User: What chemical problem does a nanobody face on this RNA-binding S4 domain-containing protein from Rhodobacterales?

Target sequence: MSQEARLRVDKWLWQARFFKTRGLAAELVGSGQLRLNGAHVRKAAQVVKPGDTLTFPQGGRIRVIRVLGIGTRRGPAPEAQALYHDLTPEVPRDPAAPAAGPAPSRRERDRARALKRSALE

Starting nanobody: QVQLVESGGGLVQPGGSLRLSCAASGSTYTYIFRGWYRQAPGKQRELVAHIFPNGDTNYADSVKGRFTISRDNAKNTVYLQMNSLKPEDTAVYYCNEMGVDSGSGSGRNVKYYDSWGQGTQVTVSS

Folding the sequences together gives this model.
């Protein structure tokens, strides 16, 4: 019988670099907005294992993440990205929202956001 | 609002098979997963299987290798093929969809919703 690796969900979220600090990950878990395999997480000590699916708000969207592994540390981004499969659906824009006429290109807006994000990291 | 209707339950002998269907109407643009839960008398509702928009699946350990979740996007329907049924599979099976309010452009007030069917009884008994 093999022993399955497990880790507290707040530590795993930090290890996988979804949150900069373990405290921020713990705040998400405590808010009741995290789901594990569709069920609300209510226990502070909730653990995850490979194959579990996490659903949570982050960065103004809902992330859908399948756990692929439990790491030993919070490593660099490529190591962290190997711990999960990103299943986050593409959310279309609200079709009732005004589709503004041509404005500065979307590429220009996305580039500005990317530069701001990299400056913060 | 999403409305979910299950069908295909019934009485079957141990070792038998059933196929459950769940037809969805009023679907949102963005759903997180669809799936099946079950609840036996006196027990809490438990996960059976999920299917995600990209086609990935997830199963409870107790049903792996025996049950298969699938979908027909043209009919907006999710299926659960249940093989090698055991008496401990006896339960009411509920179809479920979890989604997110896609009307929010970008927001701090992202809301989930759960939609549940009325359930279909599966009884595995000699």

Advisor: The site mixes strands and loops, with nonpolar side chains lying among arginines and other polar groups. A binder has to cover the greasy parts without stranding polar atoms away from water. Every structure and binding effect here is a computational prediction, not a measurement. Numbering runs sequentially along each chain, without an antibody scheme.

User: What happens with F52→I and D56→E, both in the nanobody's CDR2?

Advisor: This mutant is expected to be a weaker binder, and the starting design remains the parent sequence. Binder F52 rests on target T53, V64 and L87, while D56 grazes target R66, H85 and L87. The mutant has no reliable pose, so losing the ring is only a possible cause.

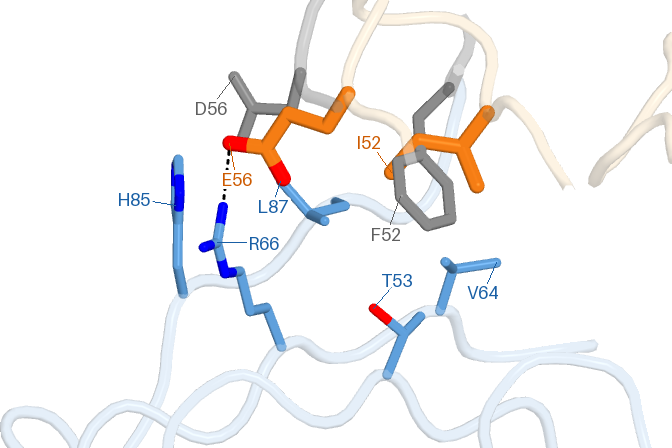
F52→I and D56→E near target T53, V64, R66, H85 and L87, with old side chains gray, new ones orange and target residues blue. Here and below, any dashes link polar atoms that lie close in one sampled model; the description keeps to bonds found in a majority of the models.

User: What about F52→Y, with M98→L in CDR3?

Advisor: The pair is predicted to improve binding and enters the parent sequence. The contacts don't explain why: Y52 keeps only target V64, and L98 just brushes target T55, whereas methionine packs against both R35 and T55.

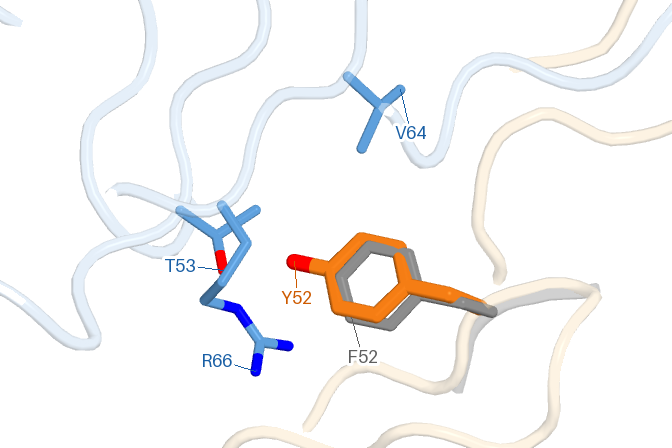
F52→Y with target T53, V64 and R66.

User: And T30→I in CDR1, with G105→L and Y113→T in CDR3?

Advisor: This is expected to be a much stronger binder, so all three swaps carry forward. Position 30 moves from target P92 to V91. L105 packs against target I62, replacing glycine's backbone hydrogen bond to target R93, while position 113 makes no lasting contact either way. Binder V110 and Y112 also engage target Q33. Extra nonpolar burial plausibly helps, though no swap can take sole credit.

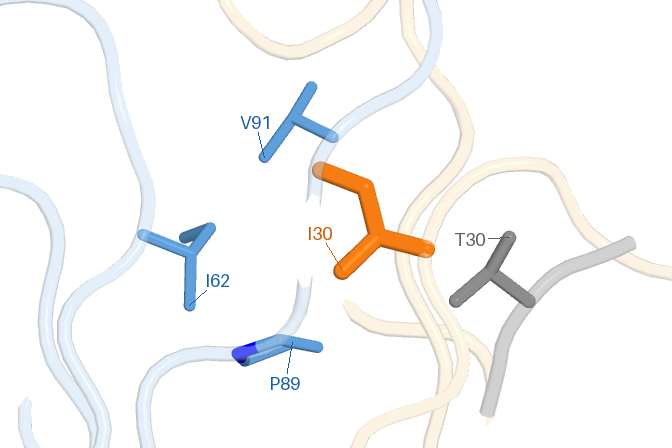
T30→I with target I62, P89 and V91.

User: How do Y29→S in CDR1 and N54→Q in CDR2 fare?

Advisor: Together they are predicted to be advantageous, and both join the parent sequence. S29 gives up tyrosine's faint touch on target P92. N54 only skims target H85 and L87, but Q54 lies against L87 and hydrogen-bonds to the target's T88 backbone. Glutamine's extra methylene may supply the reach, although the swaps aren't separated.

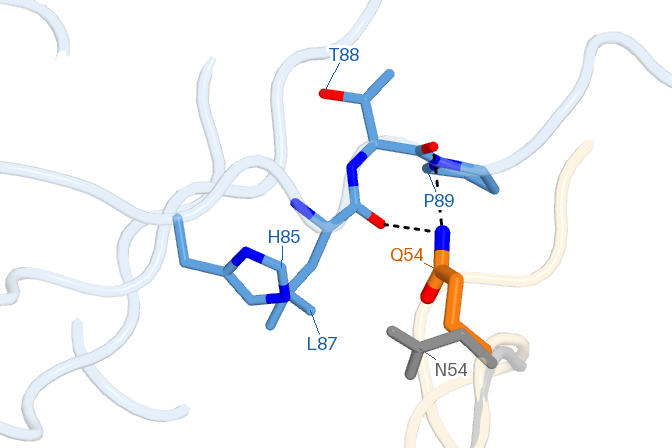
N54→Q with target H85, L87, T88 and P89.

User: What of D56→W with V110→F, in CDR2 and CDR3?

Advisor: They are predicted to impair binding and are dropped. W56 adds target H85 to aspartate's contact with L87. F110 keeps target P57 and reaches I62, but loses valine's packing and backbone hydrogen bond with target Q33. Binder R108 loses its bond to Q33 too, so the new packing may not repay those losses.

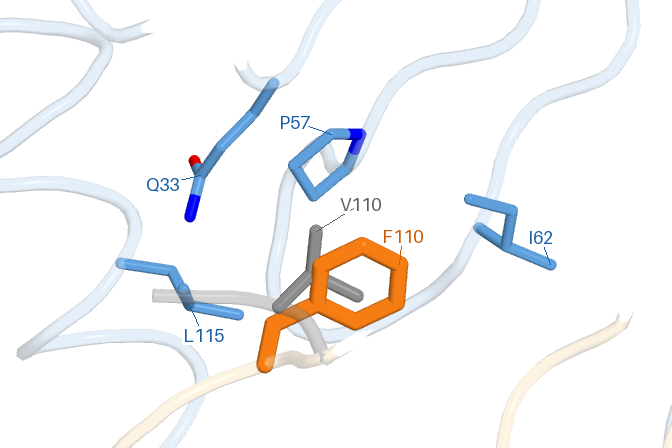
V110→F with target Q33, P57, I62 and L115.

User: Suppose S29→F and I32→V in CDR1 come with Y52→F?

Advisor: A much weaker binder is expected, so the parent sequence stands. Position 29 stays clear of the target, and F52 touches the same target T53, V64 and L87 that tyrosine now does. The shorter V32 keeps target V64 but trades I62 for T55, and binder I30 also loses I62. Poorer coverage of I62 could be responsible, as could the missing hydroxyl.

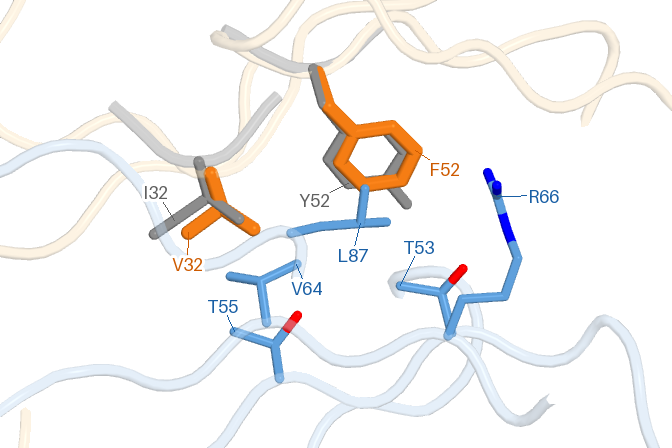
Y52→F and I32→V with target T53, T55, V64, R66 and L87.

User: What does Y31→L do alone in CDR1?

Advisor: It is predicted to improve binding, and the parent sequence takes it up. Tyrosine and leucine both merely graze target P89, so the contacts leave the gain unexplained.

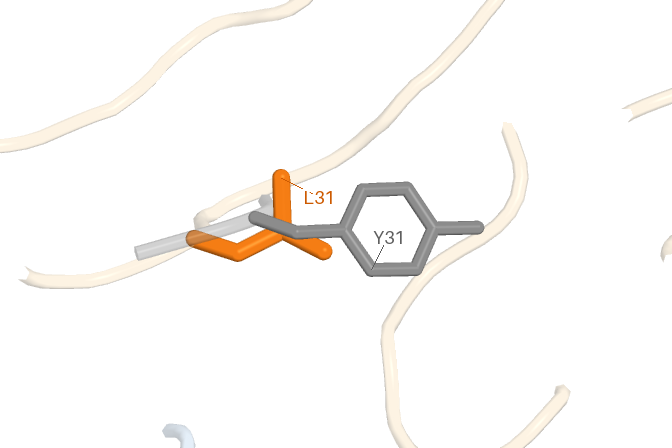
Y31→L, with no target residue close enough to draw.

User: And G107→Y with D114→S, both in CDR3?

Advisor: This pair is predicted to be damaging and is left behind. Position 107 has no steady partner before or after. Serine cannot keep binder D114's salt bridge to target R35, and the pose shifts, with binder N109 and V110 no longer packing against target Q33. The lost charge pair is a likely contributor, though replacing a flexible glycine may also matter.

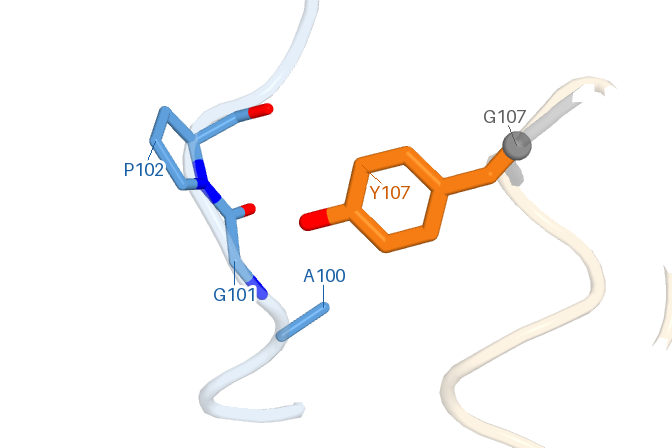
G107→Y with target A100, G101 and P102.

User: What about P53→V in CDR2?

Advisor: The swap is predicted to be tolerated, with no clear gain, so the parent sequence keeps proline. Neither side chain holds onto the target. Binder N58 gains a hydrogen bond to target N37 while binder Q54 loses one to the target's L87 backbone, and these may cancel.

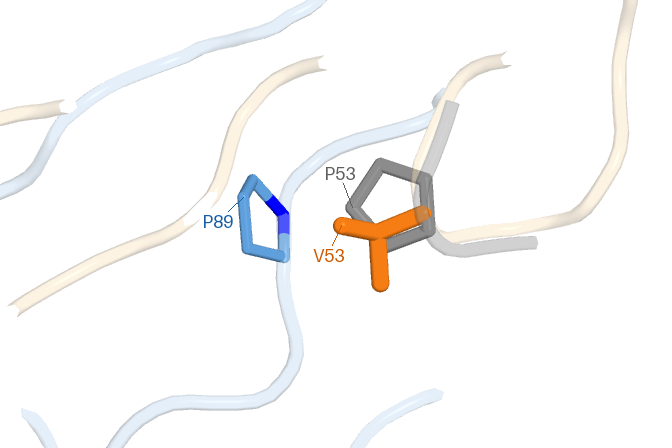
P53→V with target P89.

User: How does I32→F with D56→N turn out?

Advisor: It is predicted to impair binding severely, and neither swap is kept. In the parent sequence, I32 nestles against target T55, I62 and V64, while D56 touches target L87 and forms a salt bridge with R66. No dependable pose emerges for the mutant. The ring may crowd that patch, and neutral asparagine cannot supply the charge.

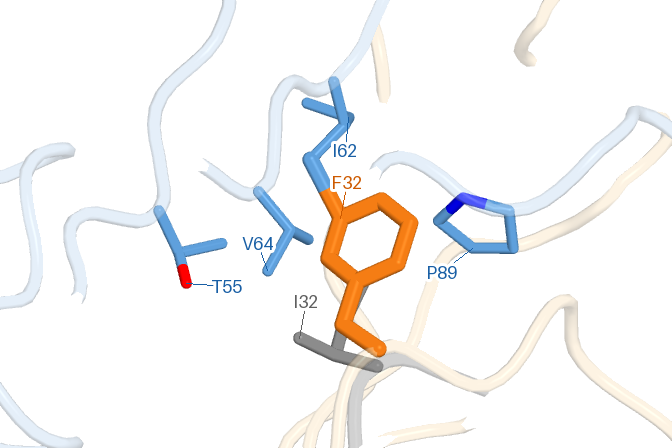
I32→F with target T55, I62, V64 and P89.

User: Take F33→R in CDR1, with S106→Y and Y112→F in CDR3?

Advisor: These are predicted to be highly damaging and are discarded. Binder F33 covers target G38, whereas arginine there brings a positive charge close to target R35. Y106 gains a contact with target R107 that serine lacks. F112 still packs against target T55 and I62, but loses tyrosine's packing on Q33 and R35 and its hydrogen bonds to the Q33 and T55 backbone. Repulsion and lost bonds could both contribute.

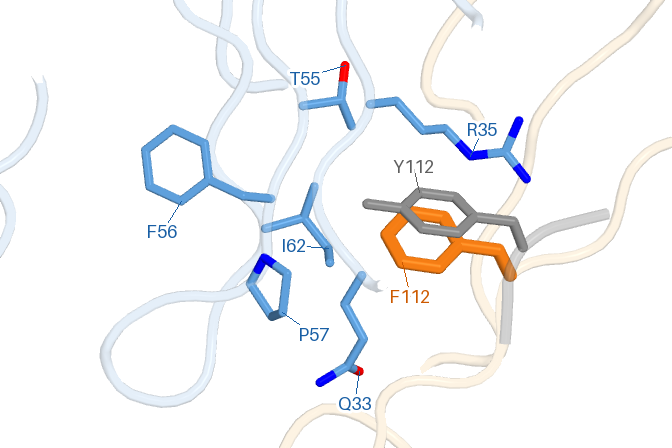
Y112→F with target Q33, R35, T55, F56, P57 and I62.

User: And I32→P with D114→T?

Advisor: The mutant is expected to be a far weaker binder, leaving the parent sequence unchanged. Its pose is too uncertain to interpret. Proline constrains the backbone and may not cover target T55, I62 and V64 as isoleucine does, while threonine lacks aspartate's charge for target R35.

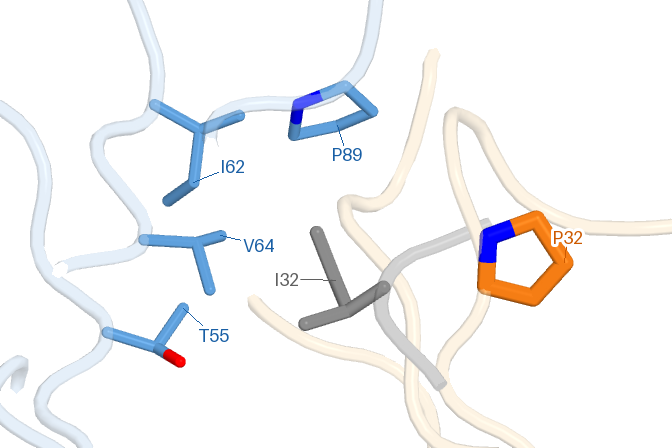
I32→P with target T55, I62, V64 and P89.

User: What comes of R108→M and V110→W in CDR3?

Advisor: Binding is predicted to be impaired, so both are set aside. M108 loses arginine's light touch on target Q33. W110 leaves valine's partners, target Q33 and P57, for G60, R61 and I62, and the pose shifts. As with phenylalanine, a bulky ring seems unable to sit where valine does.

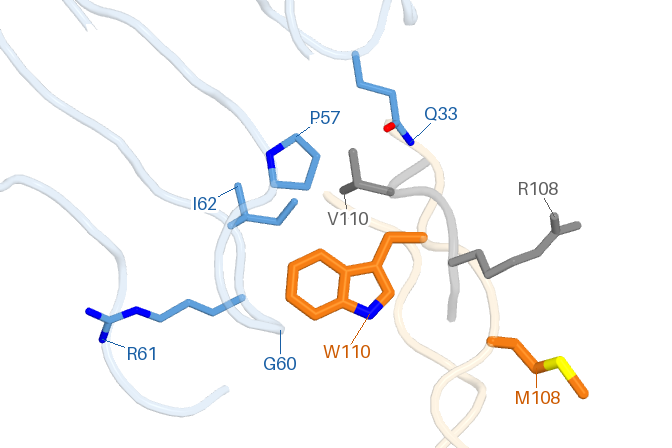
V110→W and R108→M with target Q33, P57, G60, R61 and I62.

User: What about V110→S by itself?

Advisor: It is predicted to be very damaging, and valine stays. Serine keeps the backbone hydrogen bond to target Q33 and the contact with P57, but neither it nor binder N109 packs against Q33, and the pose moves. Both aromatic replacements also lose that packing, which suggests position 110 needs a compact nonpolar side chain.

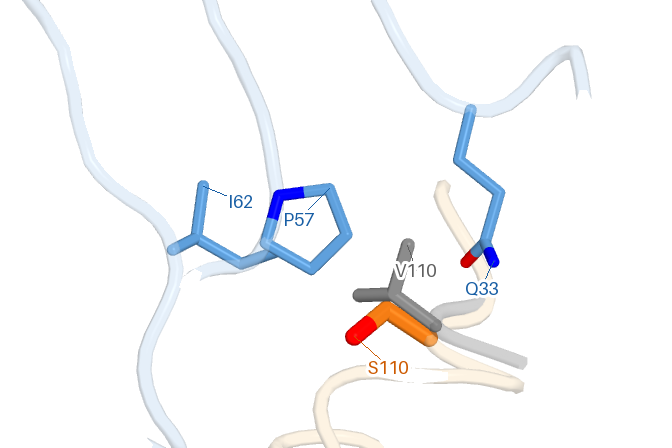
V110→S with target Q33, P57 and I62.

User: And H50→L with Y52→T in CDR2?

Advisor: Expect a much weaker binder, so the parent sequence is retained. L50 leaves histidine's partner, target N37, and scarcely reaches V64. T52 touches target P89 instead of T53, V64 and L87. The pose shifts, and binder I32 loses target V64. As with isoleucine at 52, the missing ring may matter, but neither replacement comes alone.

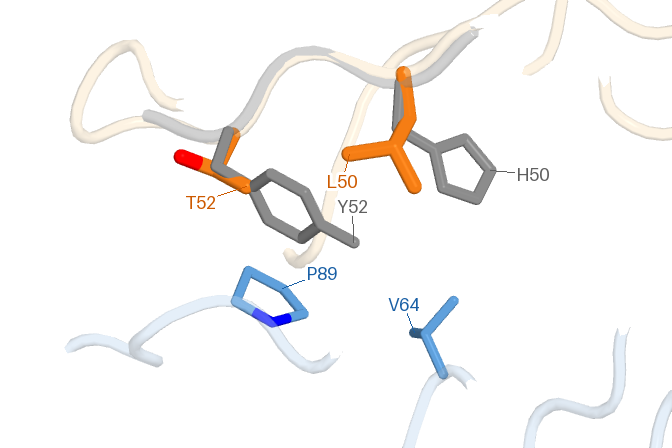
Y52→T and H50→L with target V64 and P89.

User: Which design is best overall, and what does this target want?

Advisor: The best carries Y29→S, T30→I, Y31→L, F52→Y, N54→Q, M98→L, G105→L and Y113→T. It is expected to be a much stronger binder than the start, and its interface is modelled with confidence.

Final nanobody: QVQLVESGGGLVQPGGSLRLSCAASGSTSILIFRGWYRQAPGKQRELVAHIYPQGDTNYADSVKGRFTISRDNAKNTVYLQMNSLKPEDTAVYYCNELGVDSGSLSGRNVKYTDSWGQGTQVTVSS

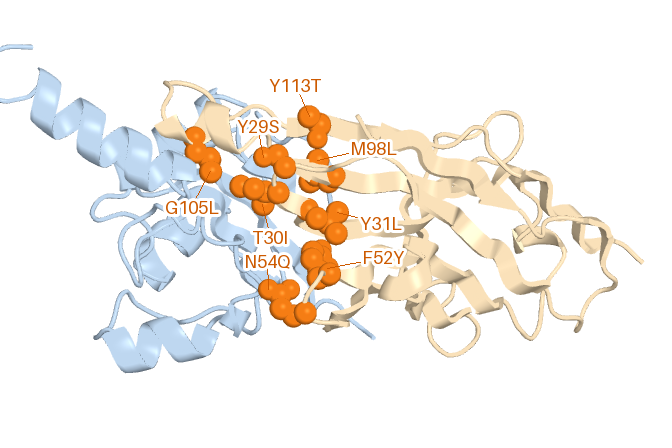
The final complex, with the target pale blue, the binder pale orange and side chains that differ from the start as orange spheres.

The predictions favor nonpolar cover over the target's strands and nearby loops: binder I30 on target I62, P89 and V91, binder I32 on target T55, I62 and V64, and an aromatic ring at 52, preferably tyrosine, on target T53, V64 and L87. Binder F33 and H50 cover target G38 and N37, and compact V110 fits against target Q33 and P57.

Around that packing, they favor binder Q54 and Y112 hydrogen-bonding to the target's backbone, and acidic D56 and D114 facing target R66 and R35. Leucine is also favored at binder 31, for unclear reasons.

They disfavor serine or bulky rings at binder 110, replacing I32, stripping the ring from 52 or the hydroxyl from 112, neutralizing either aspartate, and placing positive charge near target R35. Apart from serine at 110, these warnings come from combined swaps and are less certain individually.